The target, a DUF721 domain-containing protein from Bacteroidia (possibly one domain of it): MYRDDRNRYNNTKSLQEILSDIVDSPALSRGIKESRAIQAWPIVLGPSVARITTQVKFYKGVLYVNLNSSIIRSELLMHKTKIIESLNREAGGKVVYDLVIR

The starting minibinder: HSLSLSQLKQIALTALEGVIDIIRSLAEEIEEAEDDPDAPERVQFLYRALDPAIRIARALIEIINKIEEEMEEEENQ

The two are predicted to dock like this:
């Protein structure tokens, strides 16, 4: 199909409206912030902790992380509240309500 | 001998069109995957791809708006 006669995407205003129709969903906005929270783990904790992290998952406001070190797990649990605050700052909103370190 | 403002706008519009198509496809896959209880990791992956695509689309829109503003200034001279 030729697309040179079509005005579907030829106007910035039309493209803005299409984008808004897709992304203004509250569910998509929340899912994006949850994804950001998962990605924030290595950023907040740094490369040494990231290297021993085997899994990061998010479910119903809780970030679940698995670590290969019981010593590091115990140390991070002592700073749980501060870690949650840093994760939410990186996510752009309060989406992490609890942190479970396994 | 650089690209004209009109040529730059067309390049950016083409890129924006492609990114919006990607965003639409990702949003459709998310809707389908959320109906499937066996695909929670797939949903997380799709959102991880969706976020930067939206950021790129918004940046392209801002660039195009600036090009259009400059084109209007040239037409008024």
């Amino acid at each position: 199909m030729y697309r040179d006669d079509r005005n579907r995407y030829n106007n910035t205003k039309s493209l803005q409206e299409i984008l808004s129709d897709i992304v203004d969903s509250p569910a998509l906005s929340r899912g994006i912030k949850e994804s950001r929270a998962i990605q924030a783990w290595p950023i907040v904790l740094g490369p040494s902790v990231a290297r021993i992290t085997t899994q990061v998952k998010f479910y119903k406001g809780v970030l679940y992380v698995n670590l290969n070190s019981s010593i590091i797990r115990s140390e991070l649990l002592m700073h749980k509240t501060k870690i949650i605050e840093s994760l939410n700052r990186e996510a752009g909103g309060k989406v992490v309500y609890d942190l479970v370190i396994r | 001998h650089s690209l004209s403002l009109s040529q730059l706008k067309q390049i950016a519009l083409t890129a924006l069109e492609g990114v919006i198509d990607i965003i639409r496809s990702l949003a459709e896959e998310i809707e389908e995957a959320e109906d499937d209880p066996d695909a929670p990791e797939r949903v997380q992956f799709l959102y991880r791809a969706l976020d930067p695509a939206i950021r790129i689309a918004r940046a392209l829109i801002e660039i195009i708006n600036k090009i259009e503003e400059e084109m209007e200034e040239e037409e008024n001279q």

The site comprised a largely hydrophobic helical surface of the target, including Leu15, Leu19, Ile22, Val23, Leu28, Ile32 and Ile38, with charged Arg36 beside it and strand residues Lys57, Phe58 and Tyr59 nearby. The binder approached it with two helices. Every structure and effect on binding described here was computed, not measured.

## Mutant 1: I30G + E41D

For binding the target, I30G + E41D was predicted to be strongly detrimental. In the binder's first helix, Ile30 had packed against target Leu28, while Glu41 in the second only grazed target Gln55 and Lys57. The mutant could not be placed reliably. Glycine removes a hydrophobic side chain and destabilizes helices, making it the likelier cause, although it was not tested alone.

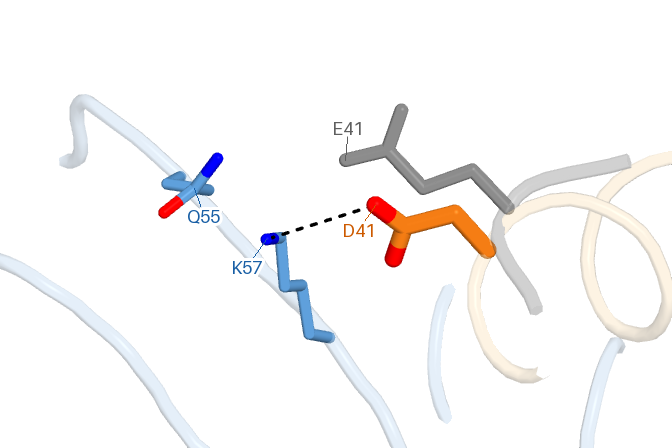
E41D near target Gln55 and Lys57, with the old side chain gray, the new one orange and target residues blue. Each close-up shows one of several predicted models, with close polar atoms joined by dashes; the description keeps to bonds found in a majority of the models.

## Mutant 2: R24L + D51Q

The predicted effect of R24L + D51Q on binding was unfavorable. Binder Arg24 had brushed target Ile18 and Ile22, while Asp51 lay against target Ile32 and formed a salt bridge with Arg36. No dependable binding mode emerged. Neutral glutamine cannot keep that charge pairing, a plausible cost, but Leu24 may also have contributed.

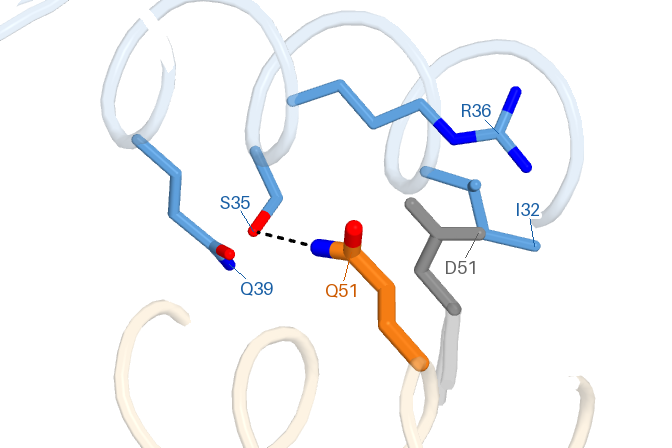
D51Q with target Ile32, Ser35, Arg36 and Gln39.

## Mutant 3: N65Y

N65Y had a detrimental effect on computed affinity. Asn65, in the binder's second helix, had only skimmed target Thr12 and Gln16. With the bulkier tyrosine, the binder's position became uncertain, which those faint contacts did not explain.

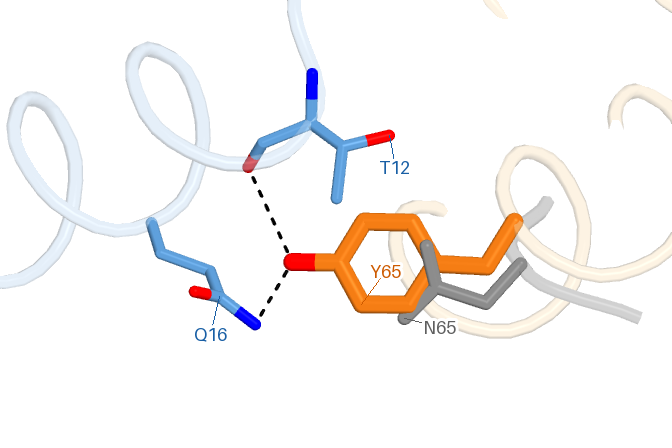
N65Y near target Thr12 and Gln16.

## Mutant 4: E68R

E68R was expected to bind more loosely than the running best. Binder Glu68 had hydrogen-bonded to target Thr12, and the mutant lacked a trustworthy pose. Arginine reverses the charge and lengthens the side chain, either of which might have suited this end of the interface poorly.

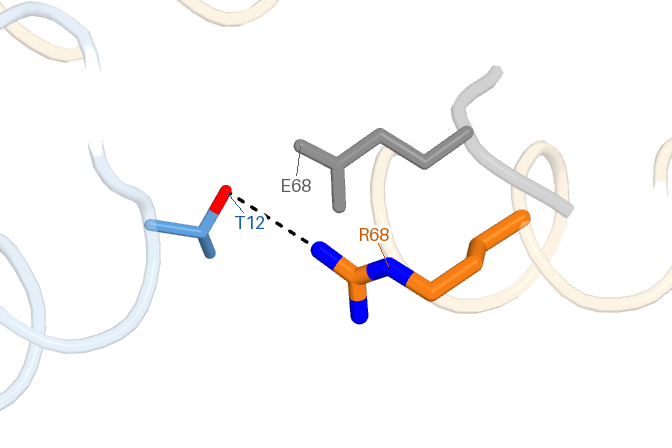
E68R beside target Thr12.

## Mutant 5: R58K

With R58K, predicted affinity was similar to that of the running best. Binder Arg58 had lightly touched target Leu19 and Val23, and lysine kept only the touch on Leu19. Exchanging positive side chains at so marginal a contact apparently mattered little. The starting design remained the running best.

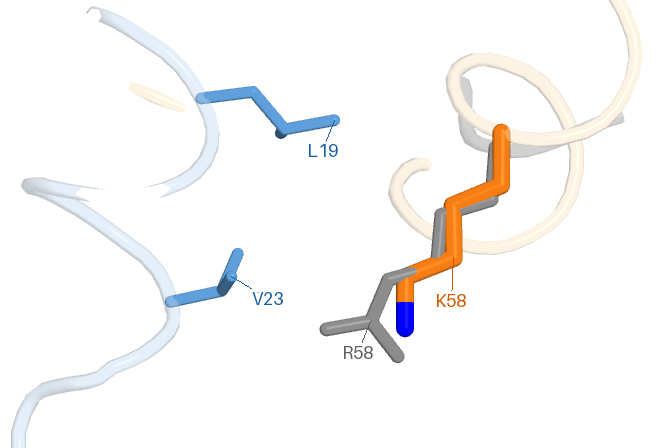
R58K near target Leu19 and Val23.

## Mutant 6: Q44M

As far as modelled binding went, Q44M was beneficial. Gln44, in the binder's second helix, had packed against target Ile38, and methionine did too. Its flexible, nonpolar side chain probably suited isoleucine better than a polar amide, which is costly to remove from water. This mutant became the running best.

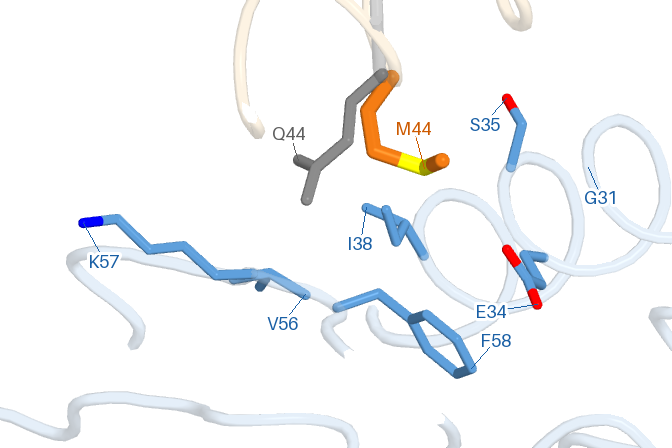
Q44M with target Ile38 and nearby residues including Glu34 and Ser35.

## Mutant 7: E41D + R48K

The predicted effect of E41D + R48K was negligible. Binder Glu41 by now formed a salt bridge with target Lys57, which aspartate preserved. Binder Arg48 had grazed target Ser35 and Gln39, whereas lysine packed against Gln39 and made a backbone hydrogen bond with Ser35. Binder Met44 also reached Ser35. These extra contacts brought no evident gain, and neither replacement was kept.

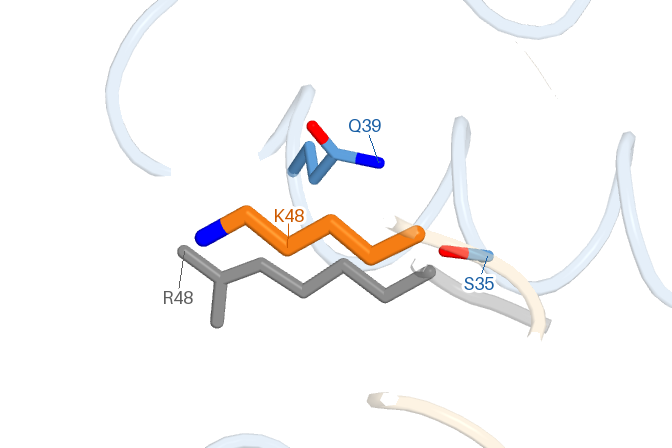
R48K with target Ser35 and Gln39.

## Mutant 8: E68D

No change in affinity was expected from E68D. The shorter aspartate lost binder Glu68's hydrogen bond to target Thr12 and found no lasting partner. That bond therefore seemed dispensable, suggesting that arginine's charge or size had been the trouble in mutant 4. Glu68 stayed.

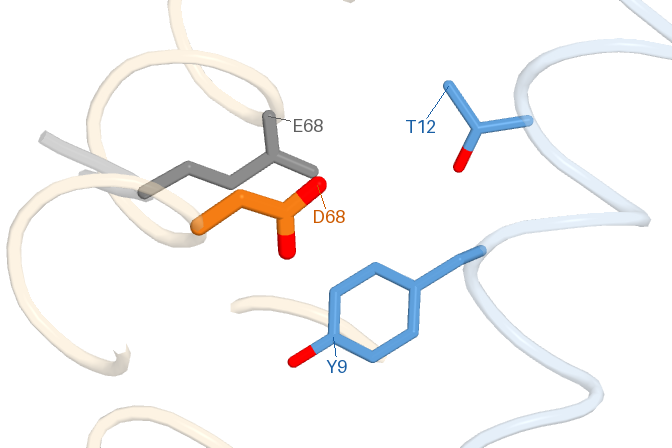
E68D near target Tyr9 and Thr12.

## Mutant 9: A27I + P40N

A27I + P40N was predicted to bind more tightly than the running best. In the binder's first helix, Ala27 had hardly reached target Ile22 and Leu28, while isoleucine packed against both. In the second, Pro40 had no persistent contact, but asparagine hydrogen-bonded to the backbone of target Phe58.

Binder Met44 and Arg48 gained backbone hydrogen bonds with target Ser35, while binder Ile23 and Ile30 lost their packing on Ile22 and Leu28, respectively. Better hydrophobic filling, the new polar anchor or both could explain the gain. The pair entered the running best.

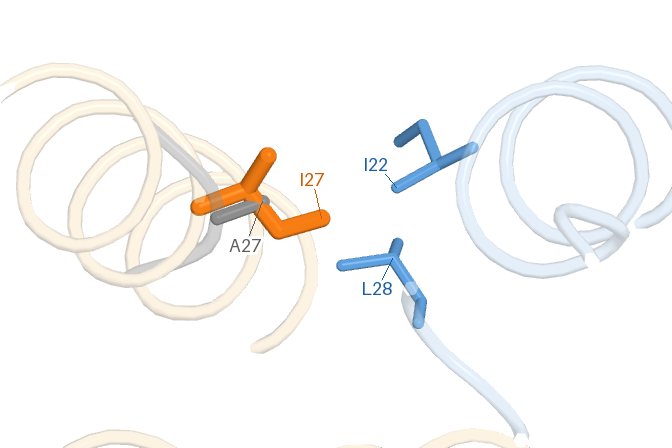
A27I with target Ile22 and Leu28.

## Mutant 10: I20V

Computed affinity was lower with I20V than for the running best. Valine still packed against target Leu15, as binder Ile20 had, but binder Arg24 lost its packing on target Ile22. Removing one carbon may have loosened the first helix's fit. Ile20 was retained.

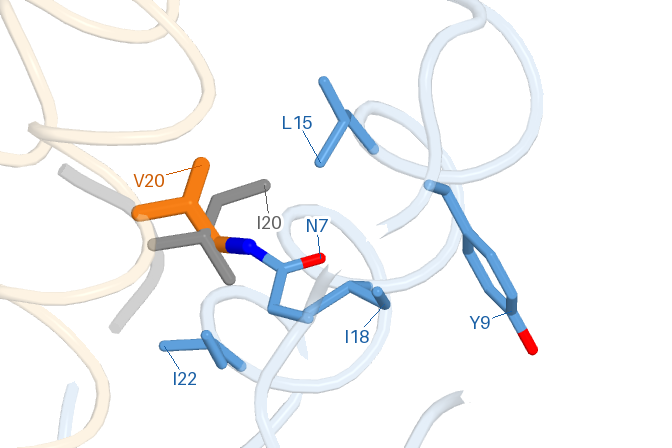
I20V with target Leu15, Ile18 and Ile22 among the surrounding residues.

## Mutant 11: P52K + N65Y

In terms of predicted binding, P52K + N65Y was beneficial. Neither proline nor lysine at binder position 52 held a target contact, and Tyr65 lost Asn65's slight touch on target Thr12 and Gln16. The pose shifted, and binder Met44 and Arg48 lost their backbone hydrogen bonds with target Ser35.

The contacts did not explain the gain. Removing a proline may have regularized the second helix, but Lys52 was never isolated, and N65Y had fared poorly alone in an earlier background. Both replacements joined the running best.

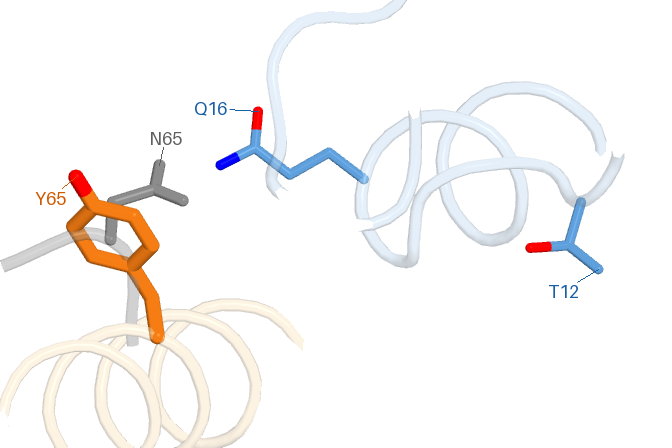
N65Y near target Thr12 and Gln16.

## Mutant 12: E17R

E17R had essentially no effect on modelled binding. Binder Glu17 had packed against target Tyr9 at the start but no longer held any contact, and arginine made none. That probably explained why a charge reversal was tolerated. It was not carried forward.

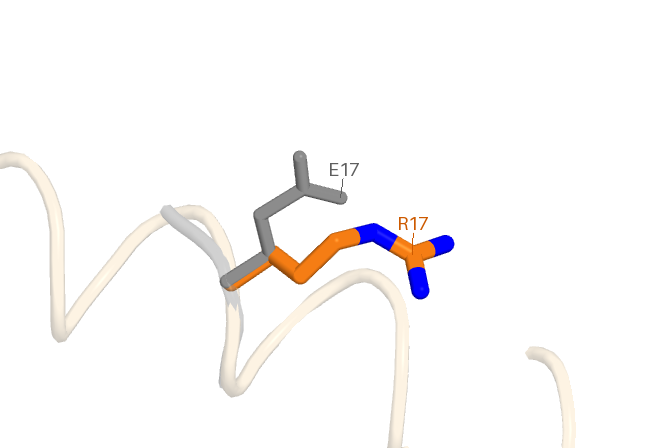
E17R, with no target residue close enough to be drawn.

## Mutant 13: D51E + I64L

The expected effect of D51E + I64L on affinity was detrimental. Binder Glu51 kept aspartate's packing on target Ile32 and salt bridge with Arg36, and also packed against that arginine. Binder Ile64 had rested on target Leu15, but leucine only brushed Leu15 and Thr12.

Binder Leu50 lost its packing on Ile32, although Met44 regained its backbone hydrogen bond with target Ser35 and Tyr65 packed against Thr12. Poorer hydrophobic fit may have outweighed those additions, with either replacement responsible. Neither was kept.

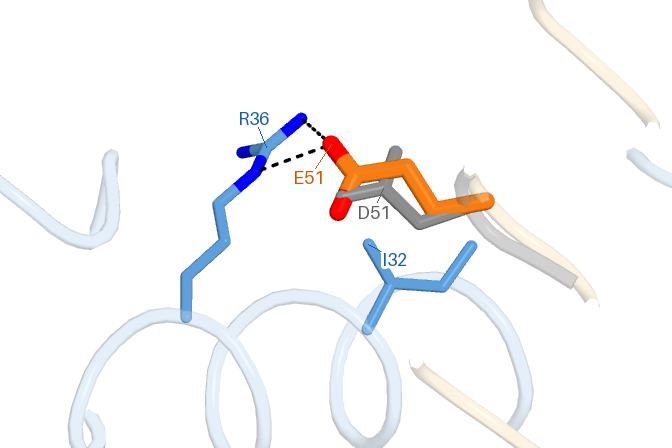
D51E with target Ile32 and Arg36.

## Mutant 14: A57D

A57D was predicted to make a much looser binder than the running best. Binder Ala57 had sat against target Leu19, and aspartate put a charge on that same nonpolar surface. The pose shifted, binder Ile61 lost its packing on target Leu15 and Leu19, and binder Arg24 left Ile22. Burying a carboxylate without a partner was the probable cost, and alanine stayed.

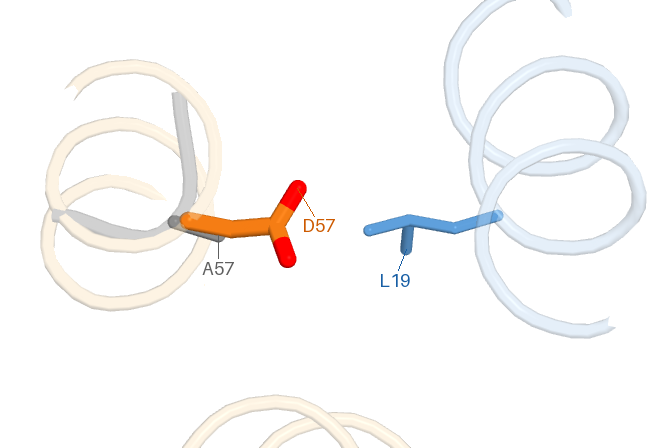
A57D beside target Leu19, with the old binder laid onto the new pose.

## Mutant 15: E17R + E41D

With E17R + E41D, computed affinity stayed close to that of the running best. Binder position 17 remained out of contact, and Asp41 preserved Glu41's packing and salt bridge with target Lys57. Either acid evidently served, further implicating glycine in mutant 1. The running best was unchanged.

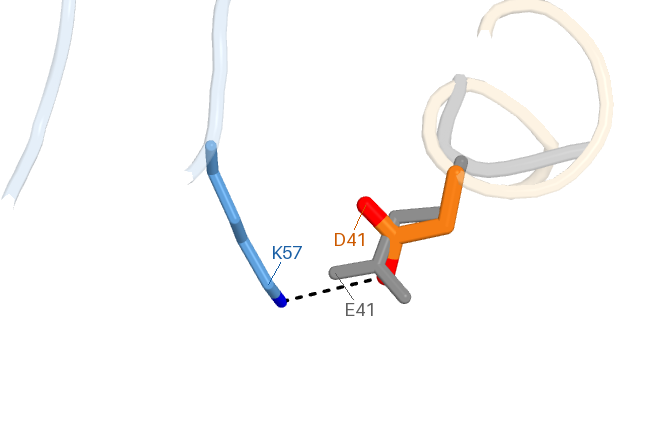
E41D with target Lys57.

## Mutant 16: I27A + M44Q

As far as predicted binding went, I27A + M44Q was severely detrimental. Restoring these starting residues reduced binder position 27's packing on target Ile22 and Leu28 to a graze, while position 44 kept target Ile38 but lost Glu34.

The pose shifted, and binder Asn40 lost target Phe58 and Tyr59, while Glu41 stopped packing against Lys57. Binder Ile64 and Tyr65 gained packing on target Thr12, and Tyr65 hydrogen-bonded to Gln16, without compensating. Together, the two hydrophobic side chains appeared to hold the binder within reach of the strand. Both were retained.

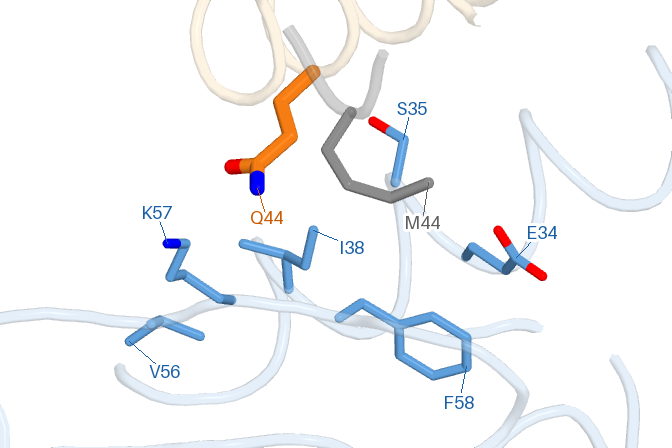
M44Q with target Glu34, Ile38 and nearby residues including Lys57 and Phe58.

## What this target wants

The best design overall was mutant 11, carrying A27I + P40N + Q44M + P52K + N65Y. It had a confidently modelled interface and was predicted to bind far better than the start.

Its sequence: HSLSLSQLKQIALTALEGVIDIIRSLIEEIEEAEDDPDANERVMFLYRALDKAIRIARALIEIIYKIEEEMEEEENQ

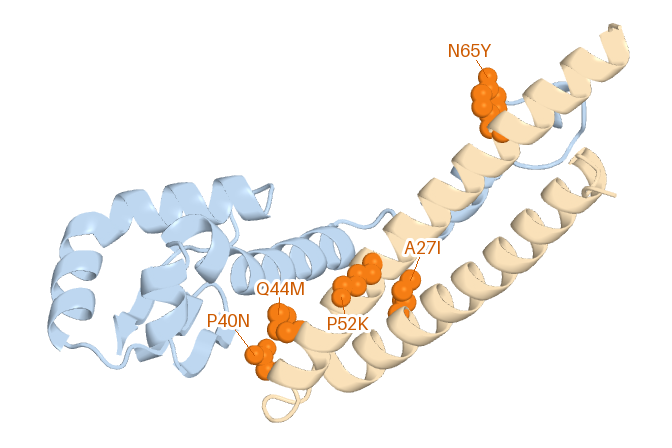
The final complex, with the target pale blue, the binder pale orange and side chains that differ from the start as orange spheres.

The predictions favored close hydrophobic packing along the target's helices: binder Ile20 at target Leu15, Ile27 at Ile22 and Leu28, Met44 at Ile38, and small, nonpolar Ala57 at Leu19. Binder Leu16, Tyr47, Leu50, Ile54 and Ile61 extended this surface but were never varied. Ile64 also met Leu15, though its replacement was tested only in a pair.

Among polar contacts, the favored design placed binder Asp51 against target Arg36, an acid at position 41 against Lys57, and Asn40 against the Phe58 backbone. Lys52 and Tyr65 were favored together, without any steady target contact.

The predictions argued against a charge at binder position 57, a smaller residue at 20, arginine at 68, giving up Ile27 and Met44 together, and probably glycine at 30. Overall, they favored a snug nonpolar fit over simply adding contacts.